Researcher: The target is a bacterial DUF1543 domain-containing protein.

Its sequence is: MKLYMVHVGYYDLENGEGIYESHKNFFVAAQDPKEAKTRTFELEEFVNNKMHIDGIKEISSVQGYEVNLIKSENTQDGEVIGYDESKEL

The starting minibinder is: SRARDIAIRRFVKREARRIINELFDPEEMARAIRRLARQARRRGVRVRVEYYPDRTEATFRYNGFVAVLTLWPDGINFQFKDPPGARLQ

The two are predicted to dock like this:
Amino acid sequence: MKLYMVHVGYYDLENGEGIYESHKNFFVAAQDPKEAKTRTFELEEFVNNKMHIDGIKEISSVQGYEVNLIKSENTQDGEVIGYDESKEL
Amino acid sequence: SRARDIAIRRFVKREARRIINELFDPEEMARAIRRLARQARRRGVRVRVEYYPDRTEATFRYNGFVAVLTLWPDGINFQFKDPPGARLQ
Repeated sequence: MKLYMVHVGYYDLENGEGIYESHKNFFVAAQDPKEAKTRTFELEEFVNNKMHIDGIKEISSVQGYEVNLIKSENTQDGEVIGYDESKEL
Repeated sequence: SRARDIAIRRFVKREARRIINELFDPEEMARAIRRLARQARRRGVRVRVEYYPDRTEATFRYNGFVAVLTLWPDGINFQFKDPPGARLQ
């Protein structure tokens, strides 16, 4: 299992009147880019916002550190630290 | 003309996204990138296709529009920049 960053685009009616394209990244665990694409297509957010994929990249290393995925039964995603909160770190 | 410029930019974006979203085999993607390069050149787009040990990179330039389609063994990416003011028109 490898970590993939999937860059997606969509037209966000809530924030841009539907005429501007917004972008974000999904991170998926997959064995190859084909599985990463398939898992992205299955995300509710992807389907509900009628997104499309603009890029897929394996994240195998960061700043000289290897990225390895370890399957665990008890995992939690980290929470986003907002702009104002981040200034106090 | 303005209408033709818009159509050319839309063509490049649409075909690059089709390659990323609809194709799964890297060899098929590589062939599709070369085909897109030929089709774009026939429409007056300046296209450079560069082969590196780790990737294939196609750069599209047309009247201030710039786009790059990159294929790695482990991923694919499309990025672009429209000319100033083109987004609102």

Modeller: Every structure and binding outcome here comes from prediction, and none from measurement.

Researcher: What does Q79K do, in the binder's fourth strand?

Modeller: It is predicted to be neutral. A positive charge replaces an uncharged amide, but neither version is placed reliably on the target, so there are no contacts to compare. The starting sequence remains the working design.

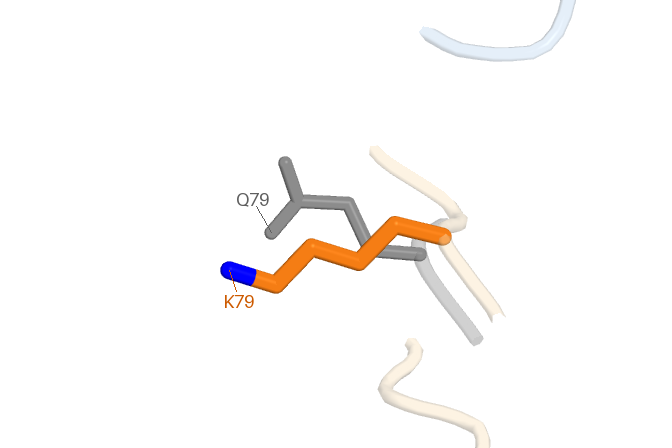
Binder swap Q79K, with the old side chain gray and the new one orange; target residues, blue in close-ups, are too distant to appear here. Each close-up shows one of several predicted models, with close polar atoms joined by dashes; some don't hold up in repeat predictions, and the text doesn't count them.

Researcher: What about I20M in the first helix, L23Q in the following loop and I76A in the fourth strand?

Modeller: This mutant is a poorer predicted binder, and is set aside. Its position on the target is uncertain too. Losing branched hydrophobic side chains might loosen the binder's own packing, but no swap can be singled out.

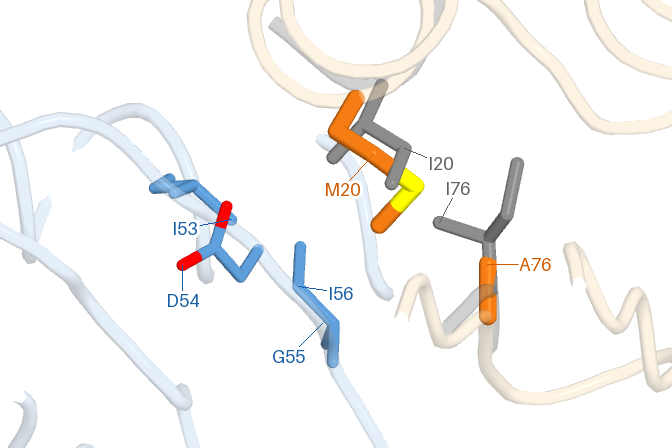
Binder swaps I20M and I76A, with target residues I53, D54, G55 and I56.

Researcher: And N21K, in the first helix?

Modeller: It is predicted to weaken binding, so N21 stays. A short amide becomes a long, positively charged side chain, but there is no dependable interface to explain the loss.

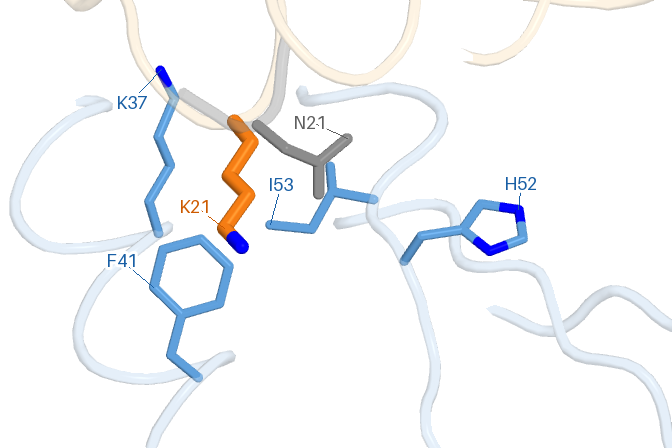
Binder swap N21K beside the target's K37, F41, H52 and I53.

Researcher: How does G75N fare, in the fourth strand?

Modeller: It is predicted to be deleterious and is dropped. Asparagine adds bulk and allows less backbone freedom than glycine, though with the docking unresolved, either is only a possible cause.

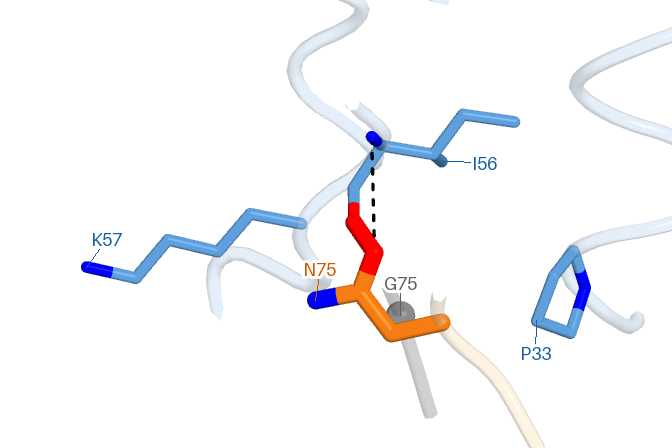
Binder swap G75N with target residues P33, I56 and K57.

Researcher: Suppose G75N comes with N77A in the same strand and N21E in the helix?

Modeller: That mutant is less likely to bind than the working design, by the model, and is not kept. Adding an acid and trimming an amide to a methyl group still leaves no trustworthy contacts to interpret.

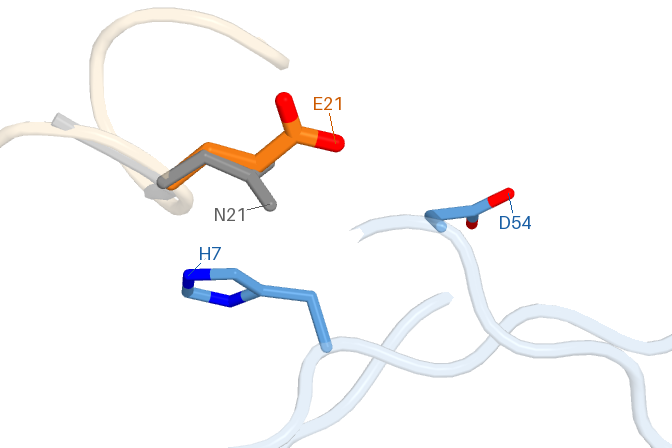
Binder swap N21E with target H7 and D54, the old binder laid onto the new pose.

Researcher: What does R17K do in the first helix?

Modeller: The prediction is weaker binding, so the swap is discarded. Lysine keeps the charge but offers fewer hydrogen-bond donors than arginine. Whether that matters is unclear without a settled complex.

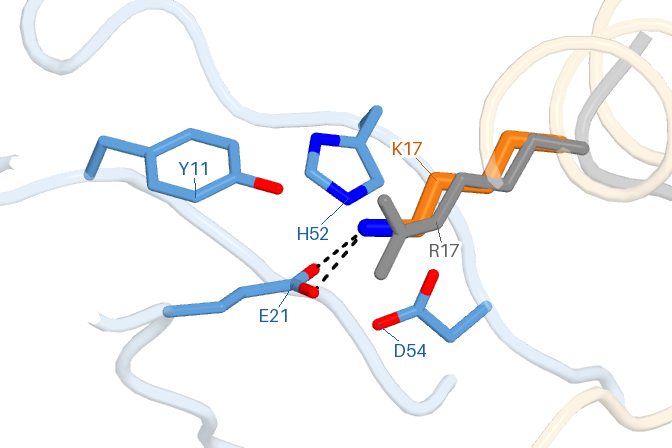
Binder swap R17K among target residues Y11, E21, H52 and D54.

Researcher: And Y62H, in the second strand?

Modeller: Predicted binding is about the same. The smaller ring leaves the binder's placement unresolved, and the working design keeps its tyrosine.

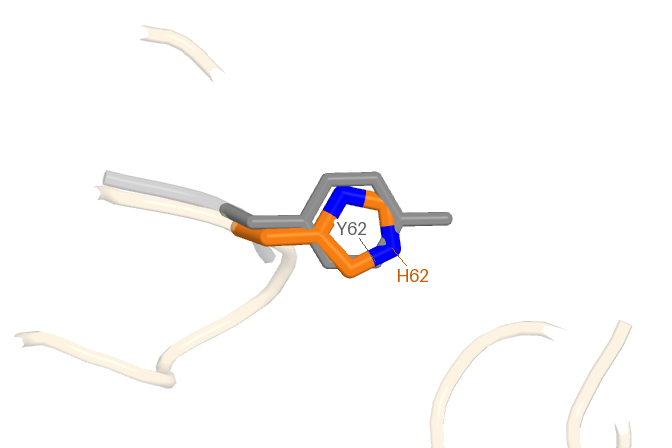
Binder swap Y62H, with no target residue near enough to draw.

Researcher: What about F24M, in the loop after the first helix?

Modeller: It is predicted to be neutral and is not adopted. Trading an aromatic ring for a flexible chain keeps the position hydrophobic, and no clear binding mode emerges.

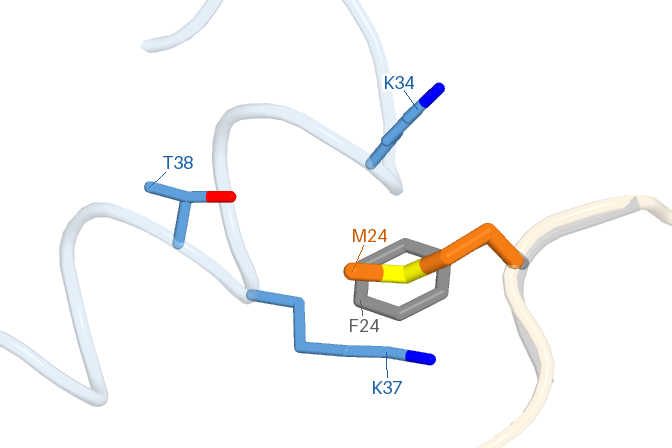
Binder swap F24M near the target's K34, K37 and T38.

Researcher: How do R17K and N21H in the helix fare with N77Y in the fourth strand?

Modeller: Together they are predicted to be deleterious, so none is kept. Rings replace both amides, but the docking is too uncertain to show their role. R17K is already unfavorable alone, so this says little about either ring.

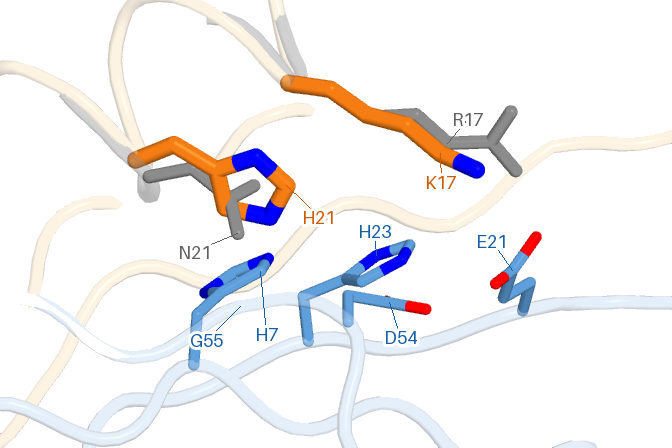
Binder swaps N21H and R17K with target H7, E21, H23, D54 and G55, the old binder laid onto the new pose.

Researcher: And N21I by itself?

Modeller: It gives a poorer predicted binder, again with no reliable contacts to say why. Both a hydrophobic and a positive side chain fall short of asparagine here. The working design is still the starting sequence.

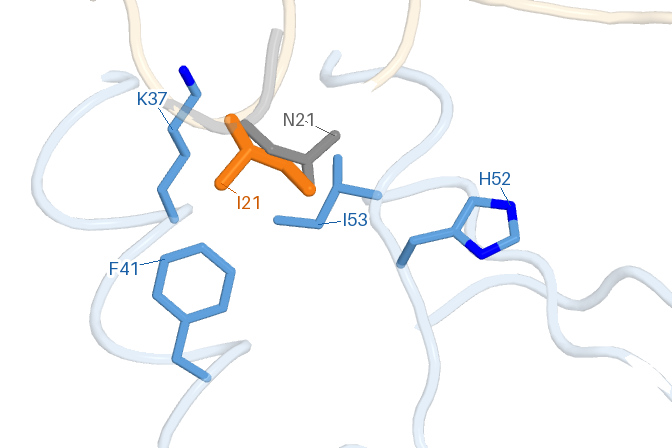
Binder swap N21I with target residues K37, F41, H52 and I53.

Researcher: What happens with F24D in the loop?

Modeller: It is predicted to strengthen binding greatly, and this mutant becomes the working design. The binder, previously without a clear position, now docks convincingly. Its D24 rests against K34 and forms a salt bridge with K37, both on a target helix. Since methionine makes little difference at this position, the gain probably comes from offering those lysines a negative charge, rather than simply from removing the ring.

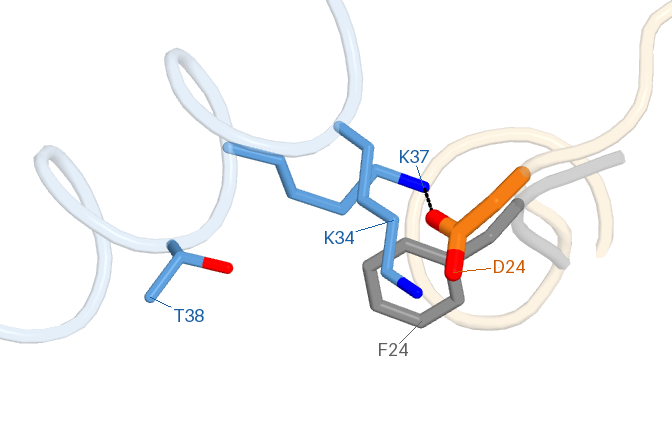
Binder swap F24D beside target K34, K37 and T38.

Researcher: What does I76V do, in the fourth strand?

Modeller: It is predicted to be neutral, so I76 stays. Both residues make a backbone-to-backbone hydrogen bond with the target's I56, as paired strands do. Valine also packs against I56, with no evident benefit. Isoleucine and valine are both hydrophobic, beta-branched and well suited to strands, which may explain the tolerance.

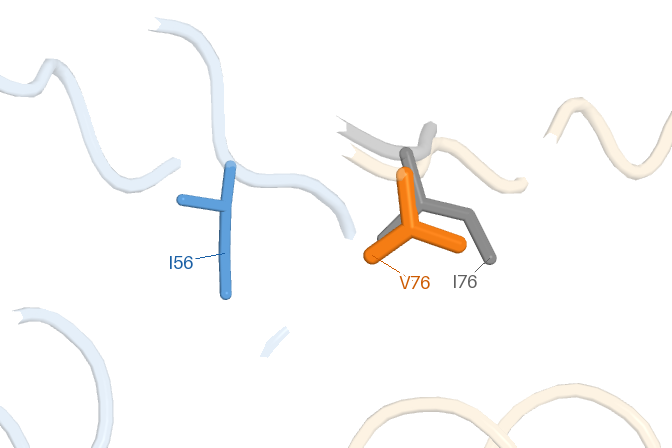
Binder swap I76V with the target's I56.

Researcher: And its neighbor, N77W?

Modeller: That swap is predicted to stabilize the complex, and joins F24D in the working design. Asparagine lies against only the target's G55, whereas tryptophan covers M5, H7, G55, I56 and K57 on the target's strands. Glycine has no side chain, so it plausibly leaves room for a broad ring to settle on the sheet. The earlier tyrosine at this position is no fair comparison, because it comes with other swaps and without D24.

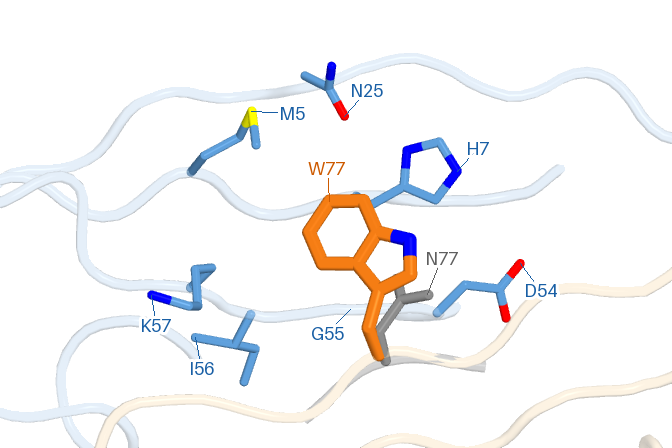
Binder swap N77W with target residues including M5, H7, G55, I56 and K57.

Researcher: What about N21D, E22I and L23A, where the first helix runs into the loop?

Modeller: This mutant is far less likely to bind, by the model, and the working design stands. Before the swaps, binder N21 packs against target I53 and hydrogen-bonds to its backbone. Binder E22 only grazes target K37, while the backbone of binder L23 hydrogen-bonds to that lysine. Afterward, the binder has no definite placement. Aspartate lacks asparagine's side-chain hydrogen-bond donor, and E22I removes an acid near K37. Either could contribute, as could the smaller alanine, but their effects cannot be separated.

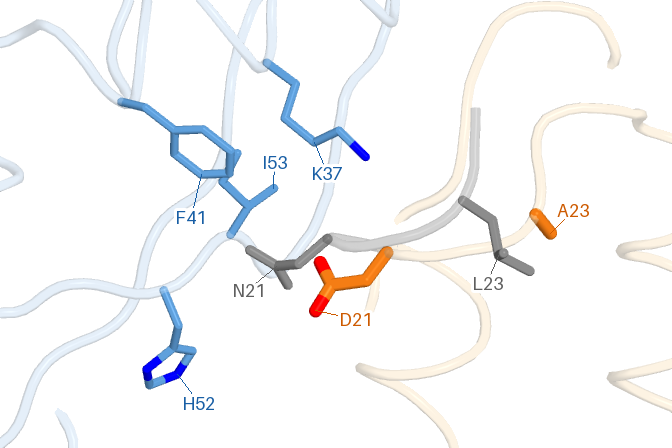
Binder swaps N21D and L23A with target K37, F41, H52 and I53.

Researcher: How do G75L, I76T and F78Y fare, all in the fourth strand?

Modeller: They are predicted to destabilize the complex severely, and are left out. Leucine packs against target I56 and K57, which glycine only brushes. Binder positions 76 and 78 keep their backbone hydrogen bonds to target I56 and D54, respectively. Elsewhere, binder L88 gains contact with target I19, but binder D74 loses its salt bridge to target K57. That loss may matter, and the new hydroxyl groups might disturb the binder's own packing, though no single cause is established. Added contacts need not make a better predicted binder.

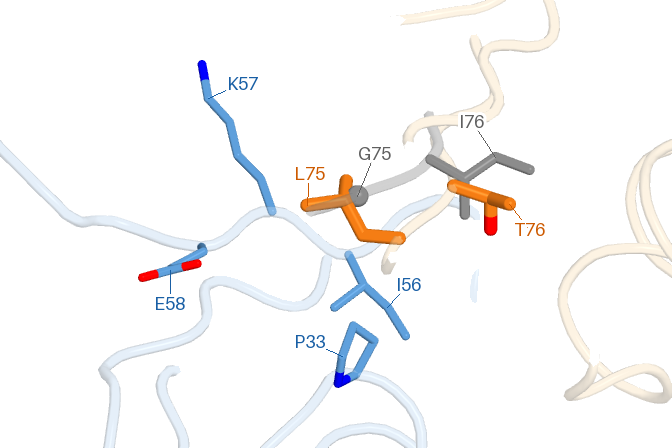
Binder swaps G75L and I76T near target P33, I56, K57 and E58.

Researcher: What about I20K and N21Y in the helix, with D24Q in the loop?

Modeller: The result is a much poorer predicted binder that no longer docks reliably, so none of these carries forward. In the working design, I20 lies against target I53 and D54, and its backbone hydrogen-bonds to target K37. Binder N21 holds target I53, and binder D24 meets target K34 and K37. The swaps put a charge at a packing position, replace a small amide with a bulky ring and neutralize the acid. Losing the salt bridge fits the lesson of F24D, but all three may share responsibility.

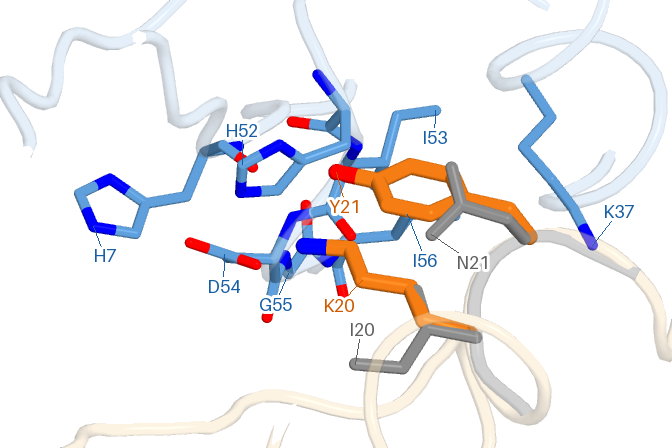
Binder swaps N21Y and I20K with target residues including K37, H52, I53 and D54, the mutant laid onto the earlier design's pose.

Researcher: And V12I and R17V in the first helix, with Y51R in the first strand?

Modeller: The combination is predicted to be beneficial, and all three enter the working design. Binder R17 forms salt bridges with target E21 and D54, and both hydrogen-bonds to and packs against target H52. Valine keeps only the packing, but binder K13, a helical turn away, now bridges to E21 and D54. That handover may explain why the arginine can go. Binder positions 12 and 51 make no consistent target contact before or after, so the contacts do not fully explain the gain, and no one swap earns the credit.

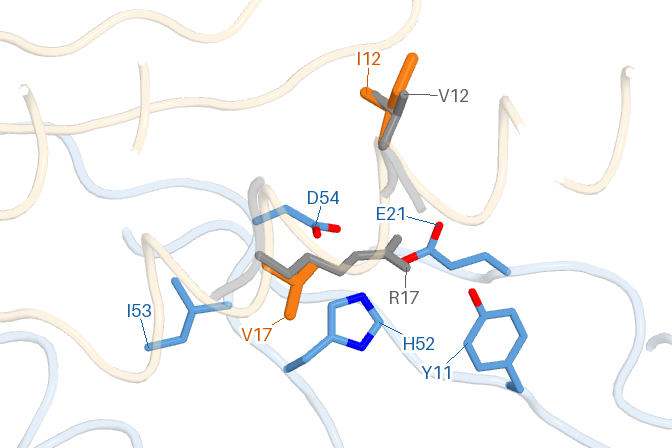
Binder swaps R17V and V12I with target Y11, E21, H52, I53 and D54.

Researcher: Which design comes out best overall?

Modeller: The one carrying V12I, R17V, F24D, Y51R and N77W. It is a far better predicted binder than the start, and its interface is modelled with confidence.

Its sequence is: SRARDIAIRRFIKREAVRIINELDDPEEMARAIRRLARQARRRGVRVRVERYPDRTEATFRYNGFVAVLTLWPDGIWFQFKDPPGARLQ

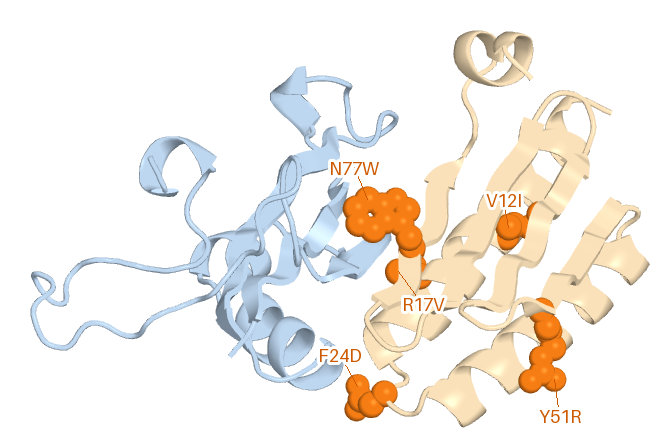
The whole final complex, with the target pale blue, the binder pale orange and side chains that differ from the start as orange spheres.

Researcher: So what does this target want from a binder?

Modeller: The predictions favor an acid at binder position 24, facing target K34 and K37, and a broad tryptophan ring at 77, lying over target G55 and its neighbors. These have the clearest support, since each comes from a single swap.

Around them, the favored design pairs its fourth strand with the target's, through backbone hydrogen bonds from binder I76 and F78 to target I56 and D54. Valine serves about equally at 76. Binder W72 packs against target K57, and binder D74 forms a salt bridge with that lysine despite sitting near the target's like-charged E58. On the binder's helix, hydrophobic I20 and the N21 amide meet target I53, while the backbones of binder I20 and L23 engage target K37. Positive K13 on the binder complements target E21 and D54, with binder V17 against target H52.

The predictions argue against phenylalanine or methionine at 24 and against replacing N21, as every mutant that replaces it fares worse. Lysine at 17 and asparagine at 75 are unfavorable in the starting design. Bulk at 75 combined with more polar residues at 76 and 78 is also disfavored, even when the backbone pairing survives.